The target was a pentapeptide repeat-containing protein from Thermodesulfobacteriota, or possibly a single domain of it, with this sequence: MAKNCPNCNLAGADLKGVDLITANLAGANLAGADLSRANLRRANLAGANLAGAILVNANLLEANLANCNMSNADLSGASLIKANLTGAMTEGVRLEGAQLDGVVGLGRQR

Its site lay in loops near the N-terminus, which present cysteines, aliphatic side chains, a few charges and exposed backbone. The starting design was an 88-residue helical minibinder: NPPTLEEQKNTYRGTILVLILKAELYIRRLREAAAAGRGSAASAGIRKRLEALVEKLNRQFKMDPKDAEEIERVLREQRRDFNRVMRQ

Computed backbone of the complex, before any changes:
Amino acid sequence: MAKNCPNCNLAGADLKGVDLITANLAGANLAGADLSRANLRRANLAGANLAGAILVNANLLEANLANCNMSNADLSGASLIKANLTGAMTEGVRLEGAQLDGVVGLGRQR
Amino acid sequence: NPPTLEEQKNTYRGTILVLILKAELYIRRLREAAAAGRGSAASAGIRKRLEALVEKLNRQFKMDPKDAEEIERVLREQRRDFNRVMRQ
Repeated sequence: MAKNCPNCNLAGADLKGVDLITANLAGANLAGADLSRANLRRANLAGANLAGAILVNANLLEANLANCNMSNADLSGASLIKANLTGAMTEGVRLEGAQLDGVVGLGRQR
Repeated sequence: NPPTLEEQKNTYRGTILVLILKAELYIRRLREAAAAGRGSAASAGIRKRLEALVEKLNRQFKMDPKDAEEIERVLREQRRDFNRVMRQ
């Protein structure tokens, strides 16, 4: 049913356009992964490592990104509407064109 | 230092998830092609990639019995969807 892969090693994976709606990826290593146009609506990415990940035009509507590492991630054009970014590391993140309505925890944005 | 058993399992589970997700993606592309009225030639490359992924998943499930059961279920579901799309 739902994709359940907490703490999985997905570093560098090509995940363009995949469907990860409601997936449990808590603590997963997604460093450098390409998630462009992926559907991550309501996914649990709490504590995940997304350092340098490409999330261009990804759907992260209502996703849980609490305490994740998004350093240098590219979220250009992504939907982060109502996403939870509490405690996330956002140094160097790209957000050009991202939809941020209702996002929580982005106040540490540079 | 060599990877721990847990690290090996996390890498293995990640690999299986990627294969499952790519198979699902290719099935979705086939459905979209059929809905748009594009012919079987437009889907031939996608079908070939899906068959290769299903073959790779079949080989992988023999390495861990618990993962094999989950993979078999996913492969069975994807085969039904594949056949449904190809009958169009």

All structures and effects described here were computed, and none was confirmed by experiment. Each step was made on the current lead, the best design up to that point, and judged against it.

The first step replaced binder Lys62 with Asn, and the predicted affinity held steady. Neither residue kept a contact with the target from this position on helix 2, and the starting design remained the current lead.

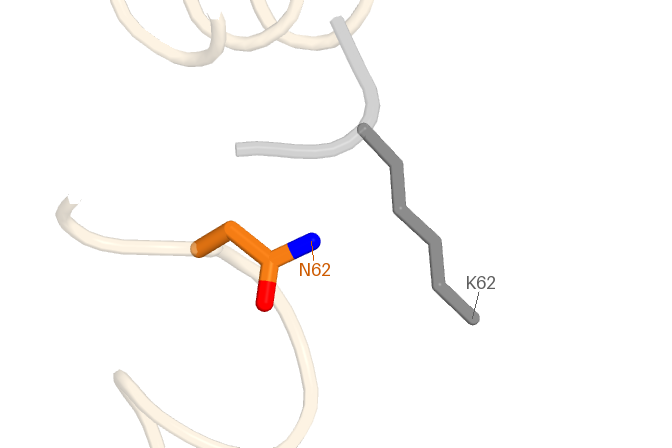
Lys62 to Asn, with the old binder laid onto the new pose, the old side chain gray and the new one orange; target residues, blue in close-ups, are too distant to appear here. Dashes in these pictures mark polar contacts in a single prediction; the text follows the consensus of the predictions, so the two can differ.

Leu17 to Val, Glu24 to Ala and Arg28 to Tyr together had a strongly unfavorable effect on predicted binding. In the current lead, Leu17 rested against target Lys3, Cys5 and Leu10, Glu24 formed a salt bridge with that lysine, and Arg28 hydrogen-bonded to the backbone of target Gly17. The variant could not be placed reliably, and no single replacement could be blamed.

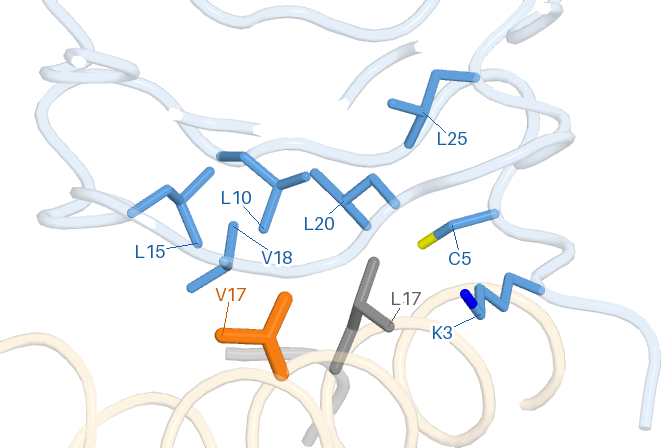
Leu17 to Val, with target residues including Lys3, Cys5 and Leu10.

Thr11 to Gln left the binder's modeled hold about as it was. Gln kept the hydrogen bond to target Asn9 and added packing against it, while binder Arg13 gained a hydrogen bond to the backbone of target Pro6. The extra contacts brought no clear benefit, and Thr11 stayed.

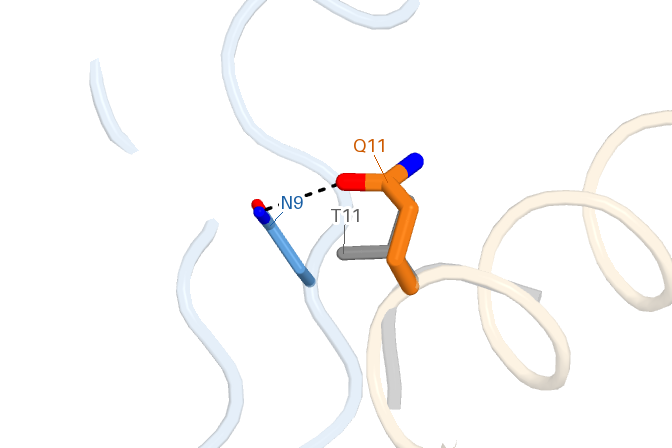
Thr11 to Gln beside target Asn9.

When Asn10 to Phe, Leu17 to Ile and Arg28 to Lys were modeled, the complex was destabilized. Phe10 still lay against target Asn7 and Cys8 but lacked the hydrogen bond to the Asn7 backbone. Ile17 reached only target Cys5, and Lys28 lost the bond to target Gly17. Binder Leu25 settled against that glycine, while binder Arg29 came near the like charge of target Arg37. Thinner packing, lost hydrogen bonds and repulsion may all have contributed.

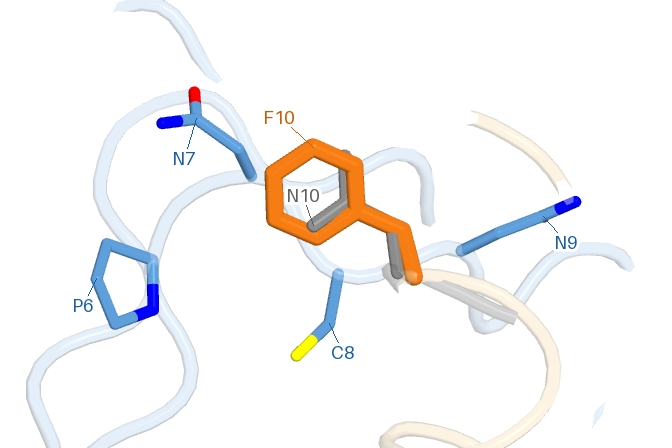
Asn10 to Phe beside target Pro6, Asn7, Cys8 and Asn9.

With Leu21 to Phe, Glu24 to Ser and Leu25 to Glu, the binder was predicted to rank far below the current lead. Phe21 kept the leucine's contacts with target Val18 and Leu20, but binder positions 17, 21 and 24 all let go of target Lys3. Glu25 found no lasting partner, and binder Arg28 lost its backbone hydrogen bond. Releasing the lysine plausibly accounted for part of the drop.

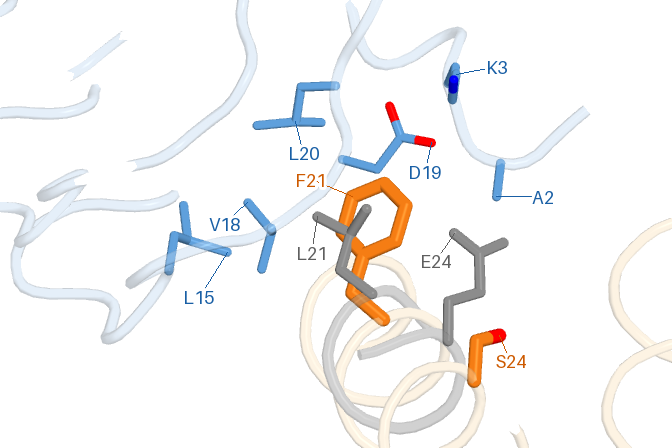
Leu21 to Phe and Glu24 to Ser, with target residues including Lys3, Val18 and Leu20.

For the variant carrying Thr11 to Ile, Val18 to Glu and Glu24 to Arg, computed affinity declined sharply. No dependable arrangement emerged, so only the old contacts offered clues. Ile could not supply the threonine's hydrogen bond to target Asn9, Glu put a charge where binder Val18 had met target Leu15, and Arg reversed the charge facing target Lys3.

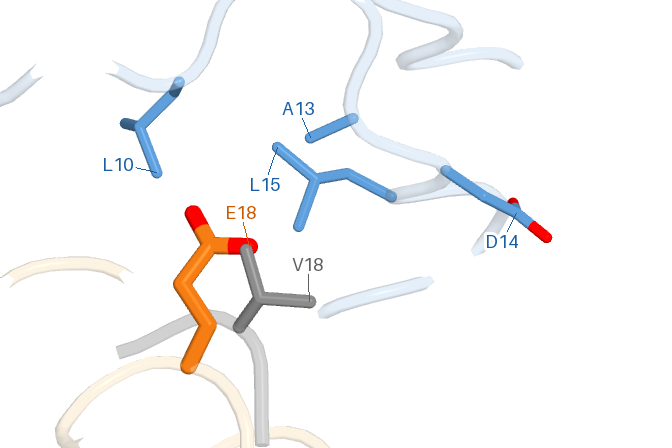
Val18 to Glu, laid onto the earlier design's pose, with target Leu10, Ala13, Asp14 and Leu15.

The predicted effect of Leu21 to Phe alone was strongly unfavorable. The ring touched the same target residues as the leucine, Lys3, Val18 and Leu20, but its neighbors suffered. Binder Leu17 came away from target Lys3 and Leu10, and binder Glu24 lost its salt bridge. The larger side chain apparently fitted only by disturbing the surrounding interface.

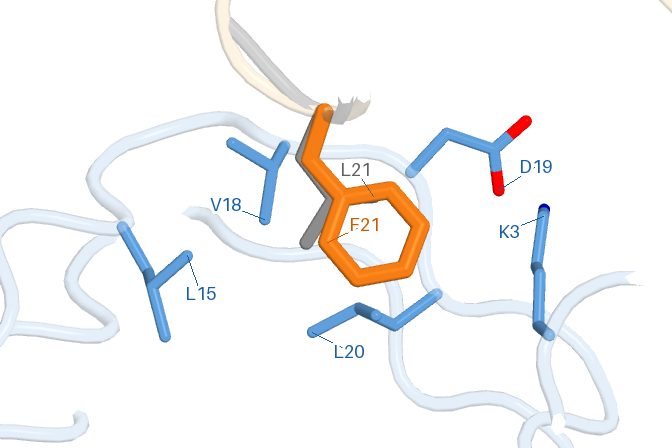
Leu21 to Phe among target Lys3, Leu15, Val18, Asp19 and Leu20.

Gly14 to Met left the modeled grip on the target far looser. The glycine had just grazed target Cys5, Cys8, Asn9 and Leu10, and the variant had no trustworthy placement. Helix 1 probably passed too close to the target here to leave room for a side chain.

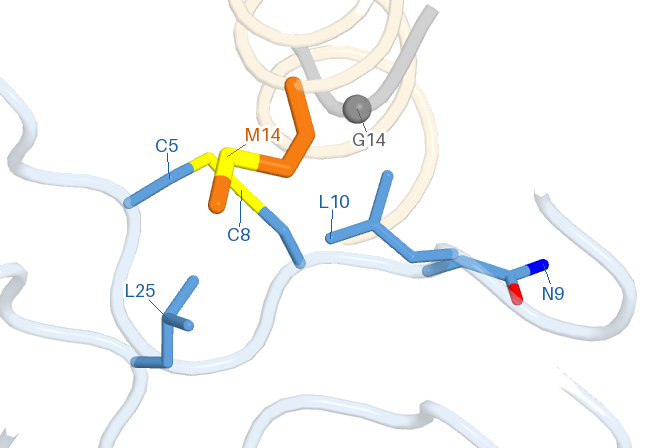
Gly14 to Met, with target Cys5, Cys8, Asn9, Leu10 and Leu25.

When Asn10 to Gln was modeled, the complex was essentially unaffected. Gln preserved the packing against target Asn7 and Cys8 and the main-chain hydrogen bond with target Asn9. It lost the bond to the Asn7 backbone, which suggested that this bond was dispensable. The replacement was not kept.

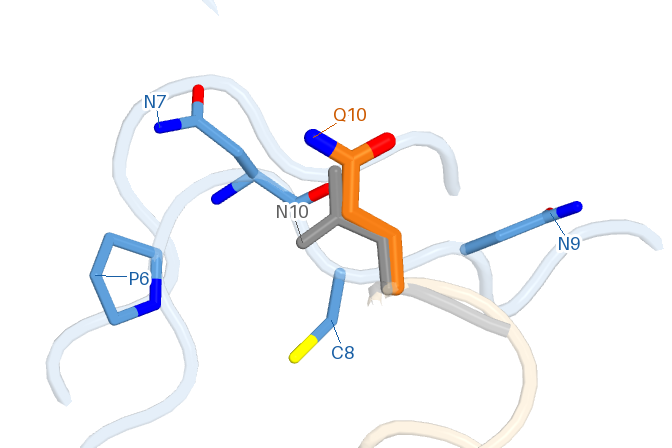
Asn10 to Gln beside target Pro6, Asn7, Cys8 and Asn9.

With Gln78 to Ala, the binder was predicted to rank far above the current lead. Neither residue engaged the target steadily from helix 3, so the contacts did not explain the gain. Alanine favors helices and may have steadied the binder's own fold. This variant became the current lead.

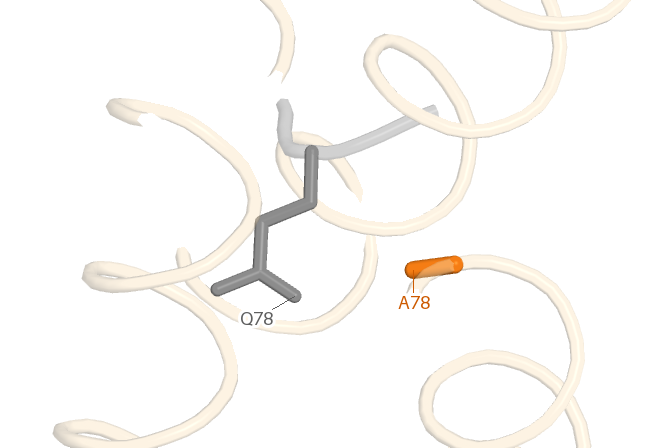
Gln78 to Ala, with the old binder laid onto the new pose and no target residue near enough to draw.

For the combination of Thr11 to Asn, Gly14 to Val and Leu25 to Tyr, expected affinity fell steeply. The bound geometry was too uncertain to show whether the hydrogen bond to target Asn9 survived. A branched side chain at binder position 14 could have crowded the target loop, as methionine may have done, though this step did not isolate it.

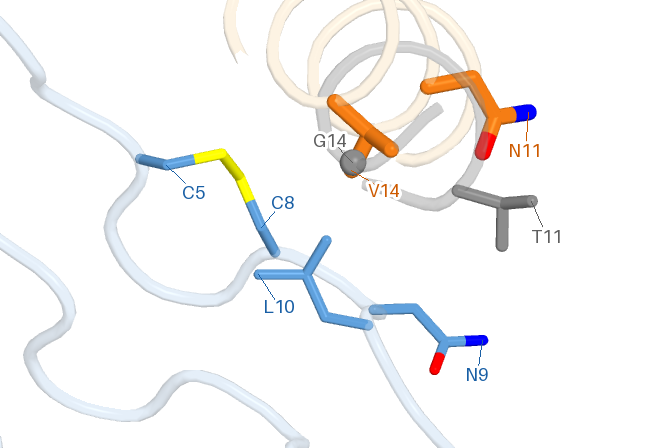
Gly14 to Val and Thr11 to Asn, with target Cys5, Cys8, Asn9 and Leu10.

Asn10 to Arg, Leu21 to Val and Glu24 to Ala had an unfavorable effect on computed binding. Arg10 kept the same contacts that Gln had kept. The shorter Val21 reached target Val18 but no longer Lys3 or Leu20, and Ala24 gave up the salt bridge. Those losses seemed the likelier cause, and a new contact between binder Leu17 and target Leu20 did not offset them.

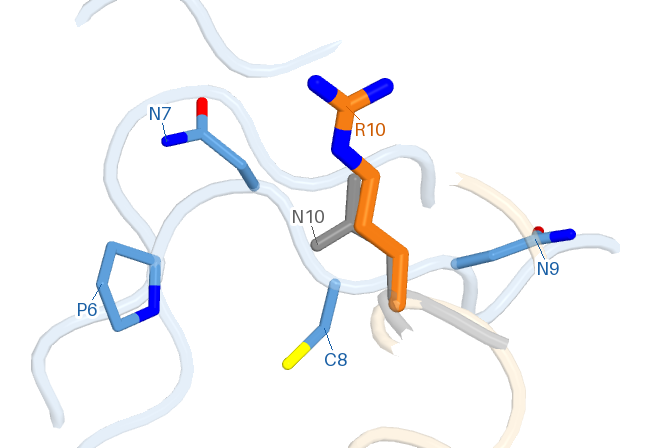
Asn10 to Arg beside target Pro6, Asn7, Cys8 and Asn9.

Asn10 to His, Arg13 to Met and Leu25 to Gln made the predicted hold tighter. His10 retained all the asparagine's contacts. Met13 traded a hydrogen bond to the backbone of target Asn4 for packing against target Cys5 and Cys8. Where binder Leu25 had only brushed target Lys16 and Gly17, Gln hydrogen-bonded to the backbone of both, a natural role for an amide beside an exposed loop. All three replacements joined Ala78 in the current lead.

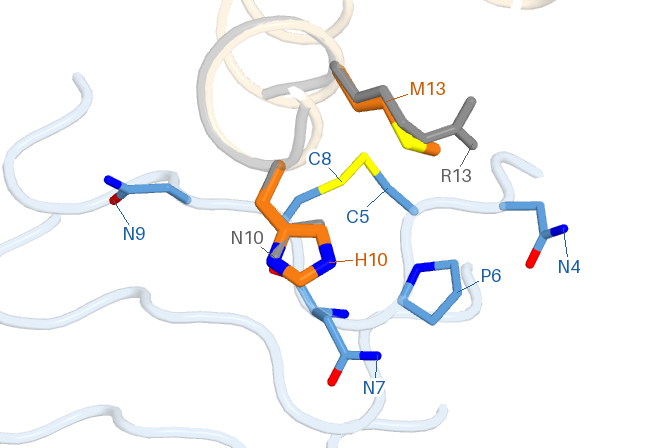
Asn10 to His and Arg13 to Met along the target loop from Asn4 to Asn9.

When the reversal, Met13 to Arg, was modeled, the stability of the complex hardly changed. Arg only skimmed target Cys5 and Cys8, so the methionine's packing appeared unnecessary for the preceding gain. That pointed toward Gln25, His10 or both, without separating them. Met13 was retained.

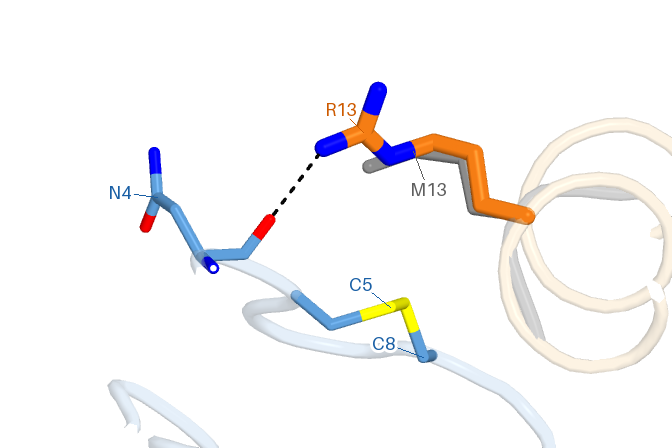
Met13 to Arg near target Asn4, Cys5 and Cys8.

With Phe61 to Tyr, the binder was expected to rank far below the current lead. Phe61 had reached from helix 2 to lie against target Asn4 and Cys5. Tyr made no lasting contact, and binder Met13 also lost both target cysteines. The added hydroxyl may have been too bulky or too polar for this snug spot.

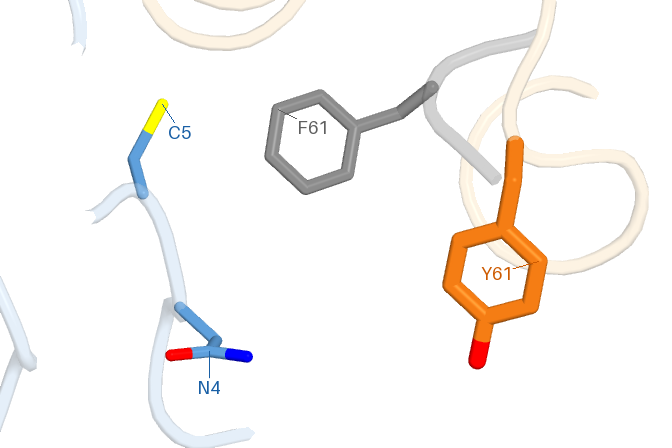
Phe61 to Tyr beside target Asn4 and Cys5.

For the variant with His10 to Ser, Gly14 to Pro and Leu21 to Val, predicted affinity dropped greatly. It could not be positioned on the target with any certainty. Proline tends to distort helices and here occupied a point of close approach, while Val21 had earlier covered less of the target than leucine. Their shares, and that of Ser10, remained unresolved.

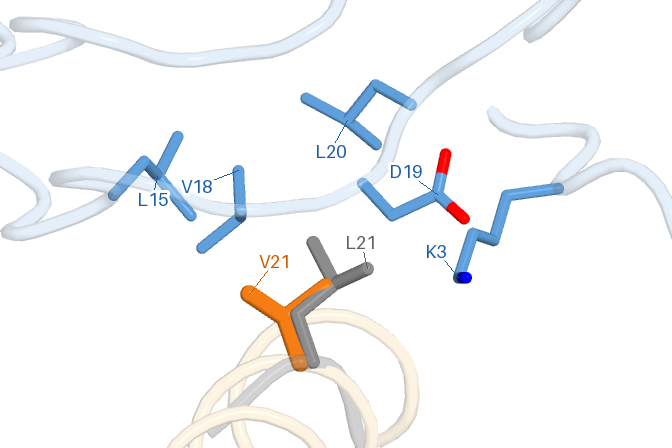
Leu21 to Val among target Lys3, Leu15, Val18, Asp19 and Leu20.

The computed effect of His10 to Asn, Leu17 to Phe and Asn58 to Glu was strongly unfavorable. Asn10 matched the histidine's contacts, Phe17 added target Leu20 and Leu25 to its partners, Glu58 touched target Met1, and binder Val18 regained target Leu15. However, binder Met13 lost target Cys5 and Cys8, and binder Phe61 lost Cys5. The new ring may have eased the binder away from the cysteines, although Glu58 could also have played a part.

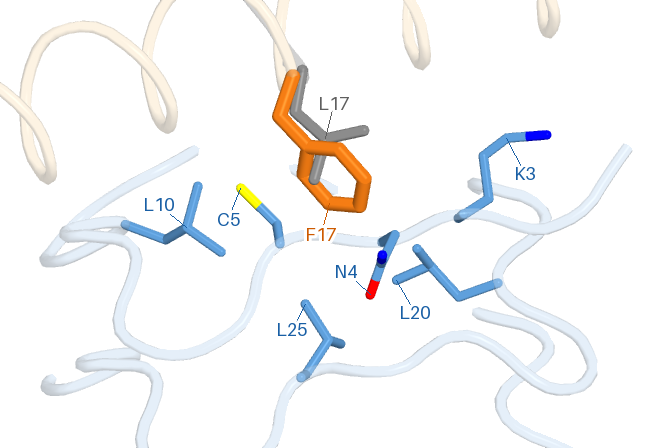
Leu17 to Phe, with target Lys3, Asn4, Cys5, Leu10, Leu20 and Leu25.

The best design overall carried Asn10 to His, Arg13 to Met, Leu25 to Gln and Gln78 to Ala. Its interface was modeled with confidence, and its predicted binding ranked far above that of the start. Its sequence was: NPPTLEEQKHTYMGTILVLILKAEQYIRRLREAAAAGRGSAASAGIRKRLEALVEKLNRQFKMDPKDAEEIERVLREARRDFNRVMRQ

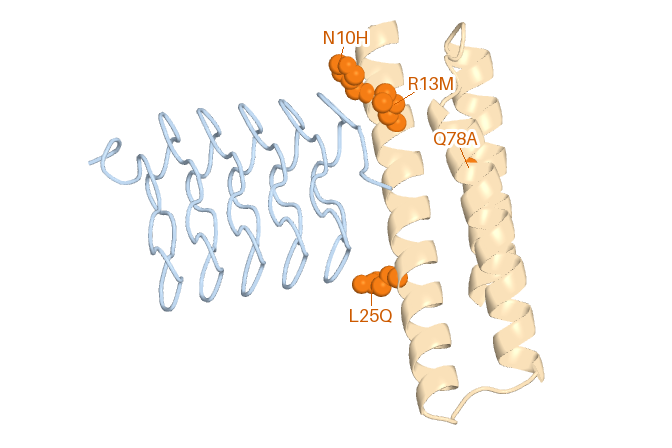
The final complex, with the target pale blue, the binder pale orange and the side chains that differ from the start as orange spheres.

The predictions favored an interface carried by binder helix 1 and supported by Phe61 on helix 2. At its center they preferred Gly14 against the target's cysteine-bearing loop, Leu17 on target Lys3, Cys5 and Leu10, and Leu21 on target Lys3, Val18 and Leu20. Polar binder residues lined the edge: Thr11 bonded to target Asn9, Gln25 to the backbone of target Lys16 and Gly17, and Lys22 and Glu24 paired with target Asp14 and Lys3, respectively. There was latitude at binder position 10 (His, Asn or Gln), 11 (Thr or Gln) and 13 (Met or Arg), and Ala78 was favored away from the interface.

The clearest things to avoid, each isolated by a single replacement, were Met at binder position 14, Phe at 21 and Tyr at 61. Every variant that replaced Leu17 or Glu24 also fared worse, although always alongside other changes. Overall, the predictions favored preserving the close fit around target Lys3 and Cys5 over adding bulk to reach more of the target.